Scientist: The target is a YjgF-like protein from leotiomyceta: MSEIQHISTPKAAQPVAPYSQAIKAGGLVFVSGQIPAAPDGSLVEGSIADKTTVCCEGLKNILEAAGSSISKVTKVTVFITSMENFAEMNSVYEKYFGQHKPARSCVAVKELPKGVPVELECIALA

The starting nanobody is: EVQLVESGGGLVQPGGSLTLSCAASGFTFSDEDMAWYRQAPGKKRELVAYIYDSDNAVYMKSVKGRFTISRDNAKNSVYLQMNSLRAEDTAVYYCAAIVSSLSSFYWGQGTLVTVSS

Here is the predicted structure of the unmutated complex.
Amino acid sequence: MSEIQHISTPKAAQPVAPYSQAIKAGGLVFVSGQIPAAPDGSLVEGSIADKTTVCCEGLKNILEAAGSSISKVTKVTVFITSMENFAEMNSVYEKYFGQHKPARSCVAVKELPKGVPVELECIALA
Amino acid sequence: EVQLVESGGGLVQPGGSLTLSCAASGFTFSDEDMAWYRQAPGKKRELVAYIYDSDNAVYMKSVKGRFTISRDNAKNSVYLQMNSLRAEDTAVYYCAAIVSSLSSFYWGQGTLVTVSS
């Protein structure tokens, strides 16, 4: 597995720093952390549920651009800024990942880019 | 060949309602995301509402609870129901399509909404 493929789609937030939306290599897809931003980069206002939905839709659209899908995700890492947001985040998370139940870490961090309260990244089969 | 045609704009009093419509052609509508943007005089164009092909939707803070975006894949159309309109909602409203196969945003011509007594 010697090739690295850079994945890009207009249906997810465009990188504003030196990273790709996803990397496809070695039979896997590595998806960059999705913050609650619309594809034009504007931050989504609303509840934790609304923001988690945008993160998950971003993961979904990037995975599909890579020829993968939500059903092929093997690992999700969830970043939140307070554990008080866990249950609301999880209620949305279940809608996307409740069937296949990939491995998961959920951690509370001091802060996330642009002051957002939630960010998700994932690894999937290609 | 992507075409987006907005309609439904007009003059409305504060507290009133309008429904904007956008008819789309030139791409597989059901596969793509749609959005409404607006541009008030002297301001940048800003997202109002975004609807994914899953029918999940997101809204800017100032319109959440007042505006509803919806889509009808059978009619290749997206709608914006605007309720409880305020003077600050005055803008040209643009339909947008995010077409992944063409790696581009596409815009309609815009429809003017004026909220004034």
């Amino acid at each position: 597995m010697s090739e690295i493929q850079h994945i890009s789609t207009p249906k997810a937030a465009q990188p504003v720093a030196p990273y790709s939306q996803a990397i496809k290599a070695g039979g896997l897809v590595f998806v960059s952390g999705q913050i609650p931003a619309a594809p034009d980069g504007s931050l989504v206002e609303g509840s934790i549920a609304d923001k988690t939905t945008v993160c998950c839709e971003g993961l979904k659209n990037i995975l599909e651009a890579a020829g993968s899908s939500i059903s092929k995700v093997t690992k999700v890492t969830v970043f939140i800024t307070s554990m008080e947001n866990f249950a609301e985040m999880n209620s949305v998370y279940e809608k996307y990942f409740g069937q296949h139940k990939p491995a998961r870490s959920c951690v509370a961090v001091k802060e996330l880019p642009k002051g957002v309260p939630v960010e998700l990244e994932c690894i999937a089969l290609a | 060949e992507v075409q987006l045609v907005e309609s439904g704009g007009g003059l409305v009093q504060p507290g009133g309602s309008l429904t904007l419509s956008c008819a789309a052609s030139g791409f597989t509508f059901s596969d793509e995301d749609m959005a409404w943007y607006r541009q008030a005089p002297g301001k940048k164009r800003e997202l109002v509402a975004y609807i994914y092909d899953s029918d999940n939707a997101v809204y800017m803070k100032s319109v959440k609870g007042r505006f509803t975006i919806s889509r009808d894949n059978a009619k290749n159309s997206v709608y914006l129901q605007m309720n409880s309109l305020r003077a600050e909602d005055t803008a040209v409203y643009y339909c947008a399509a995010i077409v992944s196969s063409l790696s581009s945003f596409y815009w309609g011509q815009g429809t003017l909404v004026t909220v004034s007594s």

Every structure and binding outcome here comes from computation rather than experiment.

With Y52H, is the binder predicted to become less sticky toward the target?

Colleague: Yes, less sticky. Tyr52 in the binder's CDR2 loop rests against Glu57 on a target helix. The mutant has no reliable predicted position, so I can only infer that histidine's smaller ring covers that surface poorly. Tyr52 stays.

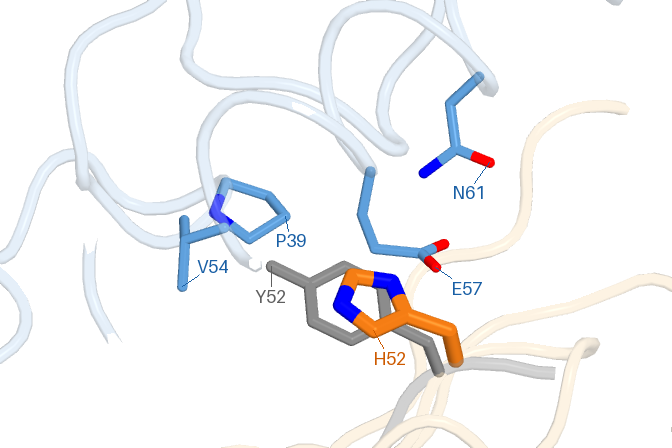
Y52H near target Val54 and Glu57, with the old side chain gray, the new one orange and target residues blue. Each close-up shows one of several predicted models, with close polar atoms joined by dashes; the discussion ignores those that don't recur across predictions.

Scientist: Would Y50G likely compromise the binder's hold?

Colleague: Yes, the predicted hold loosens. CDR2's Tyr50 lies against target Pro39, and aromatic rings pair well with proline. Glycine removes the ring and adds flexibility, which may be why the model cannot settle on a complex. Tyr50 remains.

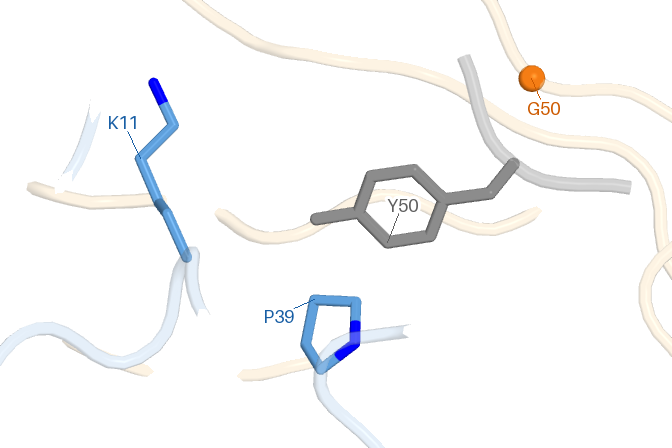
Y50G with target Lys11 and Pro39.

Scientist: Is I98F predicted to be favourable or unfavourable for binding?

Colleague: Unfavourable, so it is dropped. Ile98 in CDR3 nestles against Pro10 and Lys11 in a target loop. Phenylalanine may be too bulky there, though its placement is uncertain.

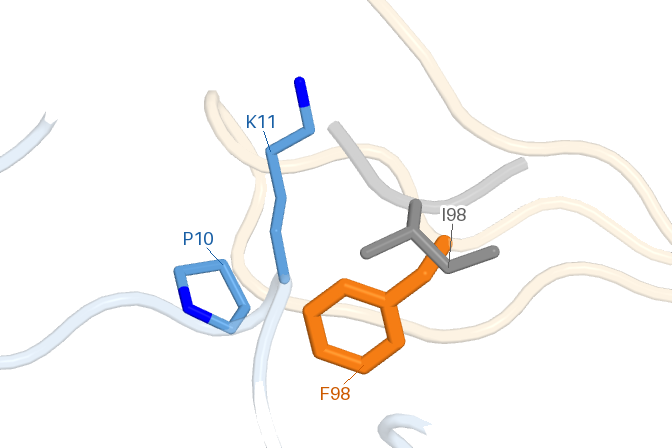
I98F with target Pro10 and Lys11.

Scientist: Is S54G predicted to improve on the running best?

Colleague: No, it's a step backward. CDR2's Ser54 hydrogen-bonds to target Glu57. The mutant's structure is unclear, but losing that hydroxyl is a plausible cause. Serine stays.

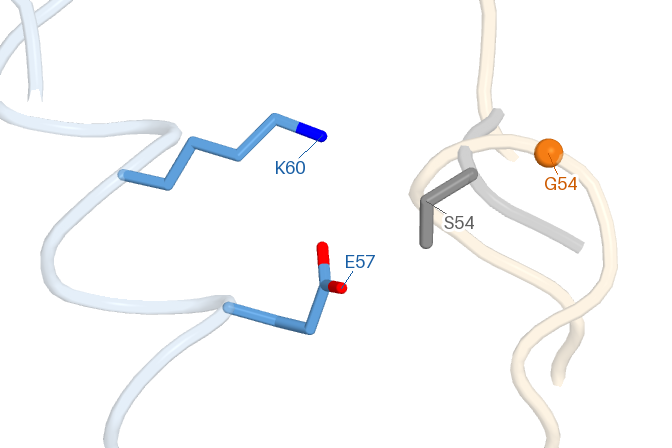
S54G laid onto the earlier design's pose, beside target Glu57 and Lys60.

Scientist: Is the S100M+S104W mutant expected to bind worse than the running best?

Colleague: Yes, worse. In CDR3, Ser100 meets target Lys11, while Ser104 grazes target Pro10. Larger side chains might crowd that loop, but there is no dependable geometry and neither swap can be blamed alone. The start remains the running best.

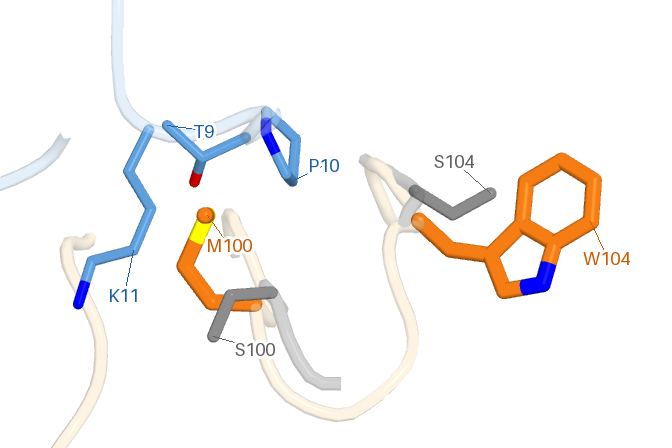
S100M+S104W laid onto the earlier design's pose, beside target Thr9, Pro10 and Lys11.

Scientist: How does predicted affinity change with F105R?

Colleague: It rises, making this the running best. CDR3's Phe105 only brushes target Pro10, and arginine brushes both Pro10 and Pro39. Such faint contacts don't explain the gain, although a positive charge near target Asp40 might help.

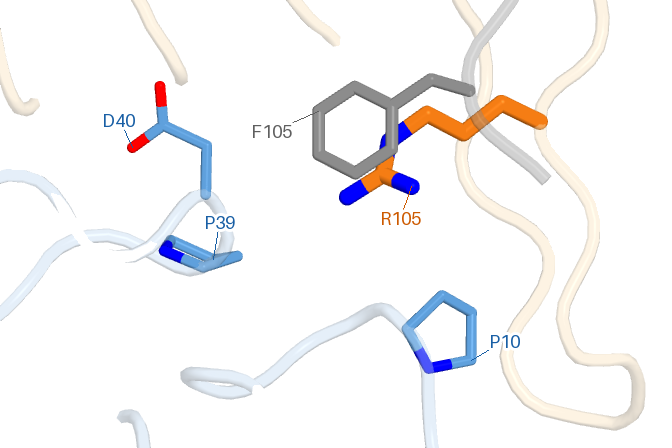
F105R with target Pro10, Pro39 and Asp40.

Scientist: With Y50N, does the modelled binder become less sticky?

Colleague: Yes, so Tyr50 is kept. Asparagine scarcely reaches target Pro39, which the tyrosine leans on. A short polar amide seems a poor substitute for a broad ring.

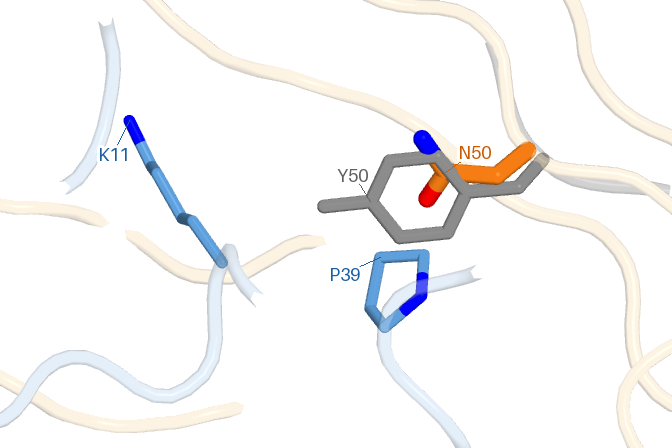
Y50N with target Lys11 and Pro39.

Scientist: Would D33Q likely compromise the hold?

Colleague: Yes, it is predicted to weaken. CDR1's Asp33 touches target Lys11 and hydrogen-bonds to target Asn61. Glutamine still touches Lys11 but bonds to its backbone instead. Elsewhere, binder Ile98 trades target Lys11 for Pro39, binder Ser100 gains target Pro10, and binder Leu47 loses target Asp40. The longer, neutral side chain may shift the fit, and Asp33 stays.

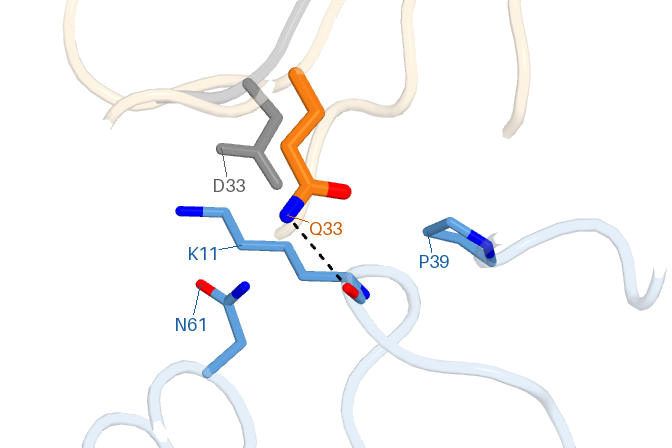
D33Q with target Lys11, Pro39 and Asn61.

Scientist: Is I98V favourable or unfavourable for predicted binding?

Colleague: Neither; it looks neutral. Valine preserves the contacts with target Pro10 and Lys11, suggesting that a slightly smaller branched side chain suffices. The running best keeps Ile98.

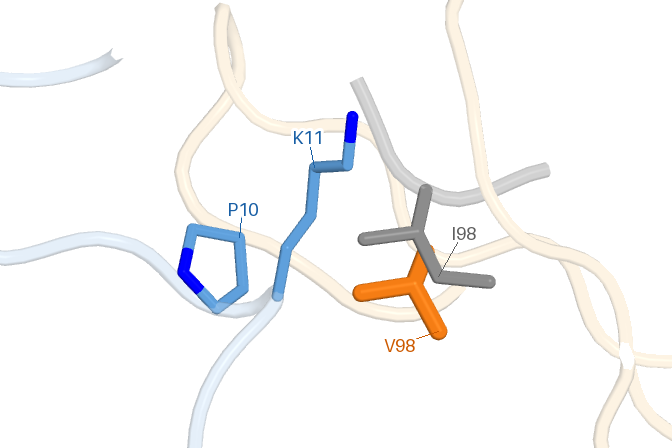
I98V with target Pro10 and Lys11.

Scientist: Is N56Y+S104W predicted to be an improvement?

Colleague: No, it's a large step backward, and both swaps are dropped. CDR2's Asn56 sits against target Thr53 and hydrogen-bonds to target Glu57 and Tyr96, while binder Ser104 skims target Pro10. The mutant cannot be placed reliably. Either big ring, or both, could obstruct the fit.

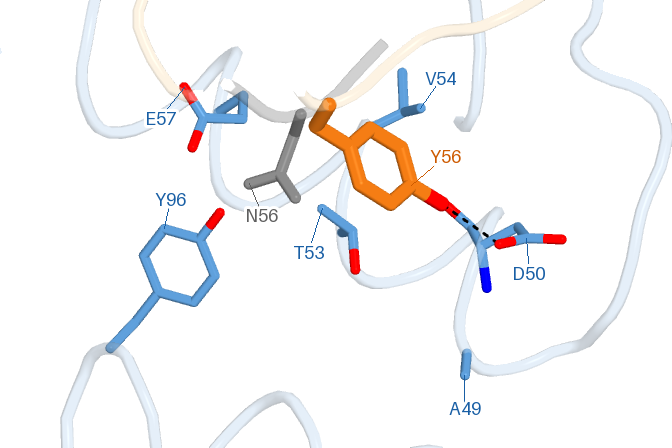
N56Y with target Thr53, Glu57 and Tyr96.

Scientist: Is the V58A mutant expected to bind worse than the running best?

Colleague: No, far better, and it becomes the running best. At this CDR2 position, alanine touches target Val44 just as valine does. Beside it, binder Tyr59 gains a backbone-to-backbone hydrogen bond with target Glu45, and framework Met60 gains contact with target Ser42 and Leu43. The smaller side chain probably lets this stretch lie closer to the target loop.

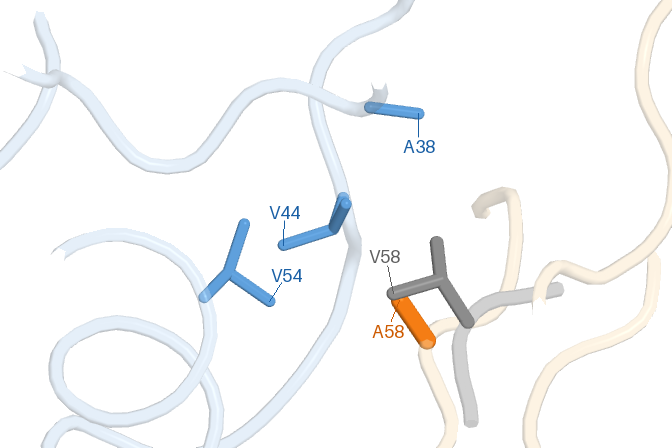
V58A with target Ala38, Val44 and Val54.

Scientist: What happens to predicted affinity with N56V+S100A?

Colleague: It rises, and both swaps join the running best. Binder Val56 gives up asparagine's hydrogen bonds but lies against target Thr53 and Glu57. Binder Ala100 keeps target Lys11 and adds Pro10. The binder's Asp33 and Asp53 form salt bridges with target Lys11, giving up their respective bonds to target Asn61 and Lys60. Better packing and charge pairing may both contribute, but the credit can't be divided between the swaps.

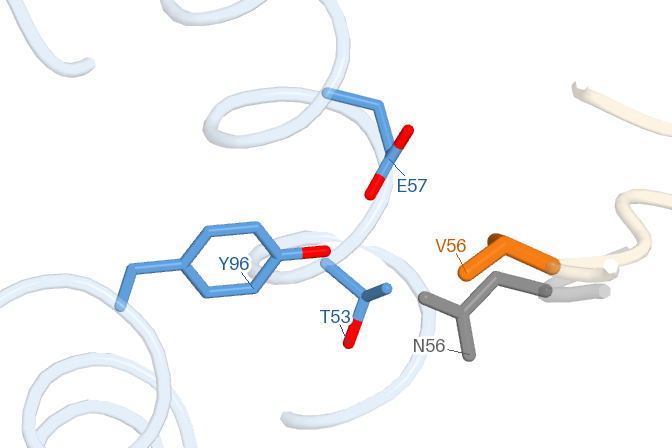
N56V with target Thr53, Glu57 and Tyr96.

Scientist: With D33A, is the binder predicted to become less sticky?

Colleague: Yes, less sticky. Alanine loses aspartate's packing and salt bridge with target Lys11 and finds no lasting partner. The bridge from binder Glu32 to that lysine goes too, so Asp33 may help organise its neighbours. It is retained.

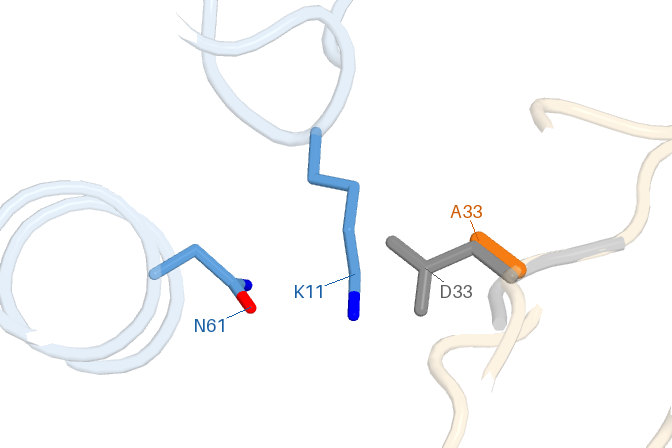
D33A with target Lys11 and Asn61.

Scientist: Would D33F likely compromise the hold?

Colleague: Yes, the predicted loss is large, and the swap is rejected. No trustworthy complex emerges, but phenylalanine removes the charge that pairs with target Lys11 and presumably forces a bulky ring into a polar spot.

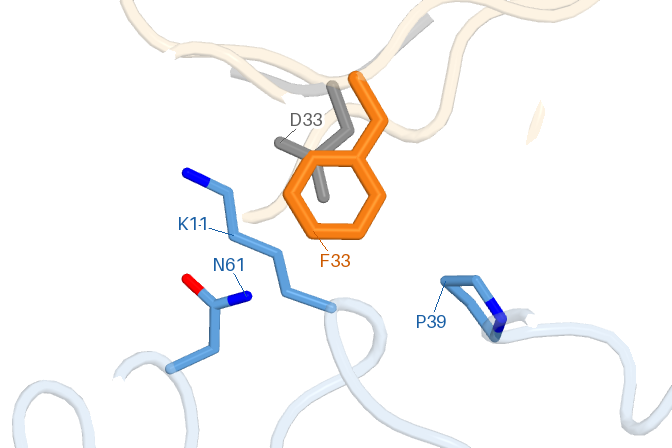
D33F with target Lys11, Pro39 and Asn61.

Scientist: Is E32S computed to be favourable or unfavourable for binding?

Colleague: Neither; it comes out about level, so Glu32 stays. This CDR1 glutamate forms a salt bridge with target Lys11, whereas serine makes no persistent contact. The bridge may be dispensable because binder Asp33 and Asp53 already engage that lysine.

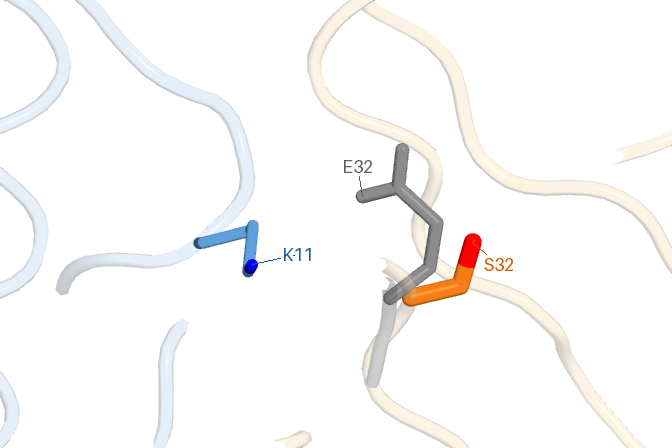
E32S with target Lys11.

Scientist: Is Y50A predicted to improve on the running best?

Colleague: No, it falls far behind, with no clear docking arrangement. Alanine's methyl probably cannot cover target Pro39 as tyrosine does. Together with glycine and asparagine, this points to a need for the ring, which stays.

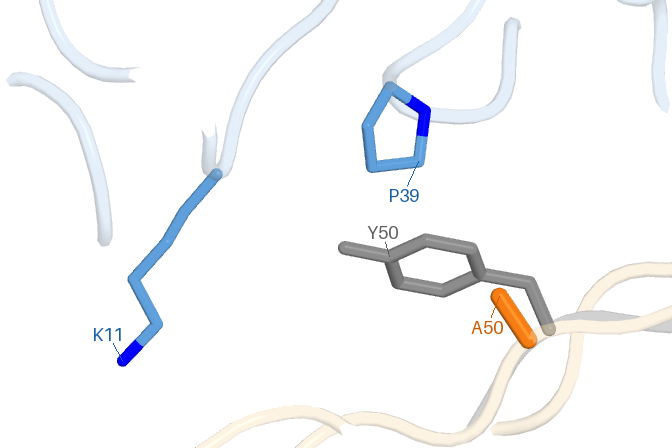
Y50A with target Lys11 and Pro39.

Scientist: Is the Y52L+D53Q mutant expected to bind worse than the running best?

Colleague: Yes, far worse, so neither swap is kept. The binder gives up the ring against target Glu57 and the charge paired with target Lys11. Neutralising binder Asp53 should ease its repulsion from target Glu57, but any benefit seems outweighed. The geometry is uncertain, as is each swap's share.

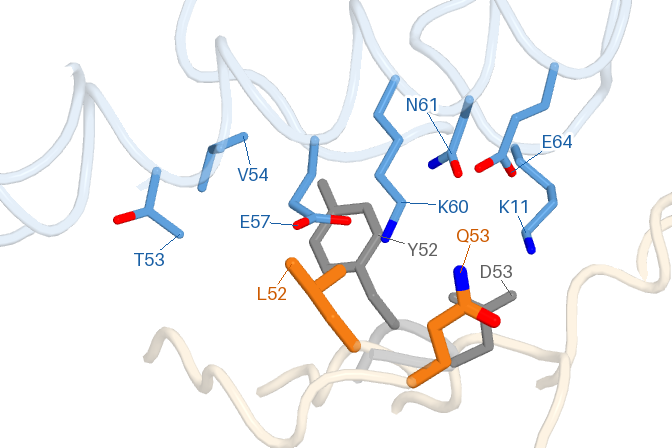
Y52L+D53Q with target Lys11, Glu57 and Lys60.

Scientist: How does predicted affinity change with Y52Q+R105L?

Colleague: It falls sharply, leaving the running best unchanged. Binder Tyr52 rests on target Glu57, while binder Arg105 by now just grazes target Asp40. The model cannot position the mutant convincingly. Losing the tyrosine would fit the other results at that position, but losing the arginine may matter too.

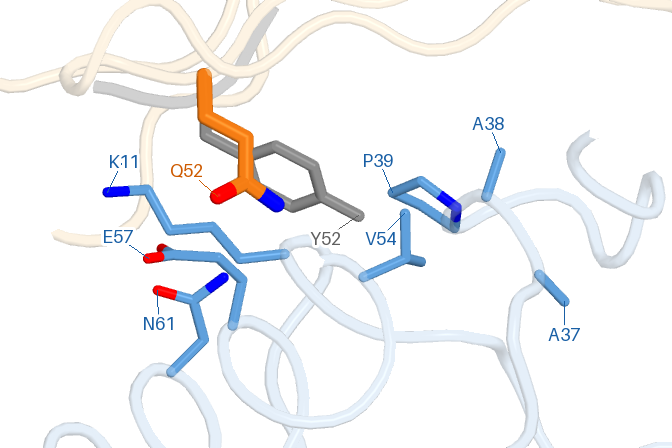
Y52Q with target Pro39, Val54 and Glu57.

Scientist: Which design is best overall?

Colleague: The one carrying N56V+V58A+S100A+F105R, which is predicted to bind far better than the start and has a confidently modelled interface: EVQLVESGGGLVQPGGSLTLSCAASGFTFSDEDMAWYRQAPGKKRELVAYIYDSDVAAYMKSVKGRFTISRDNAKNSVYLQMNSLRAEDTAVYYCAAIVASLSSRYWGQGTLVTVSS

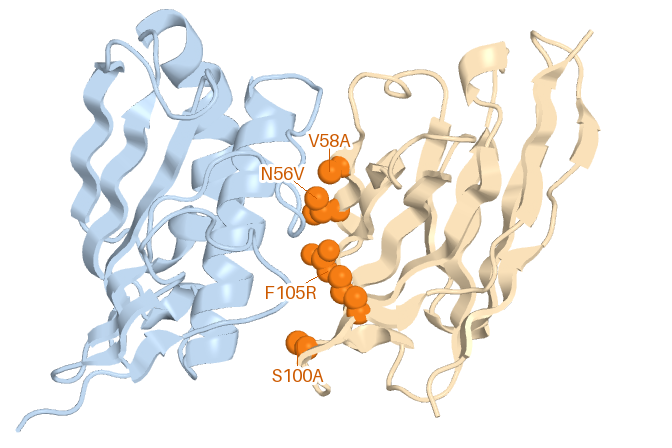
The whole final complex, with the target pale blue, the binder pale orange and side chains that differ from the start as orange spheres.

Scientist: What does this target want from a binder?

Colleague: Around target Pro10 and Lys11, the predictions favour an acid backed by compact nonpolar side chains: the binder's Asp33, with isoleucine or valine at 98. Binder Asp53 adds a salt bridge, while Glu32 looks optional. They also favour binder Tyr50 against target Pro39, and binder Tyr52 and Ser54 against target Glu57.

Alanine is preferred at binder position 58, apparently letting its neighbours meet the target loop from Ser42 to Glu45. Arginine fares better than phenylalanine at 105, and the binder's Val56 and Ala100 are favoured as a pair.

The predictions argue against replacing either tyrosine, removing the charge at 33 or the hydroxyl at 54, and putting phenylalanine at 98. Bulky side chains at 56, 100 and 104 also look risky, though that evidence comes only from combined swaps.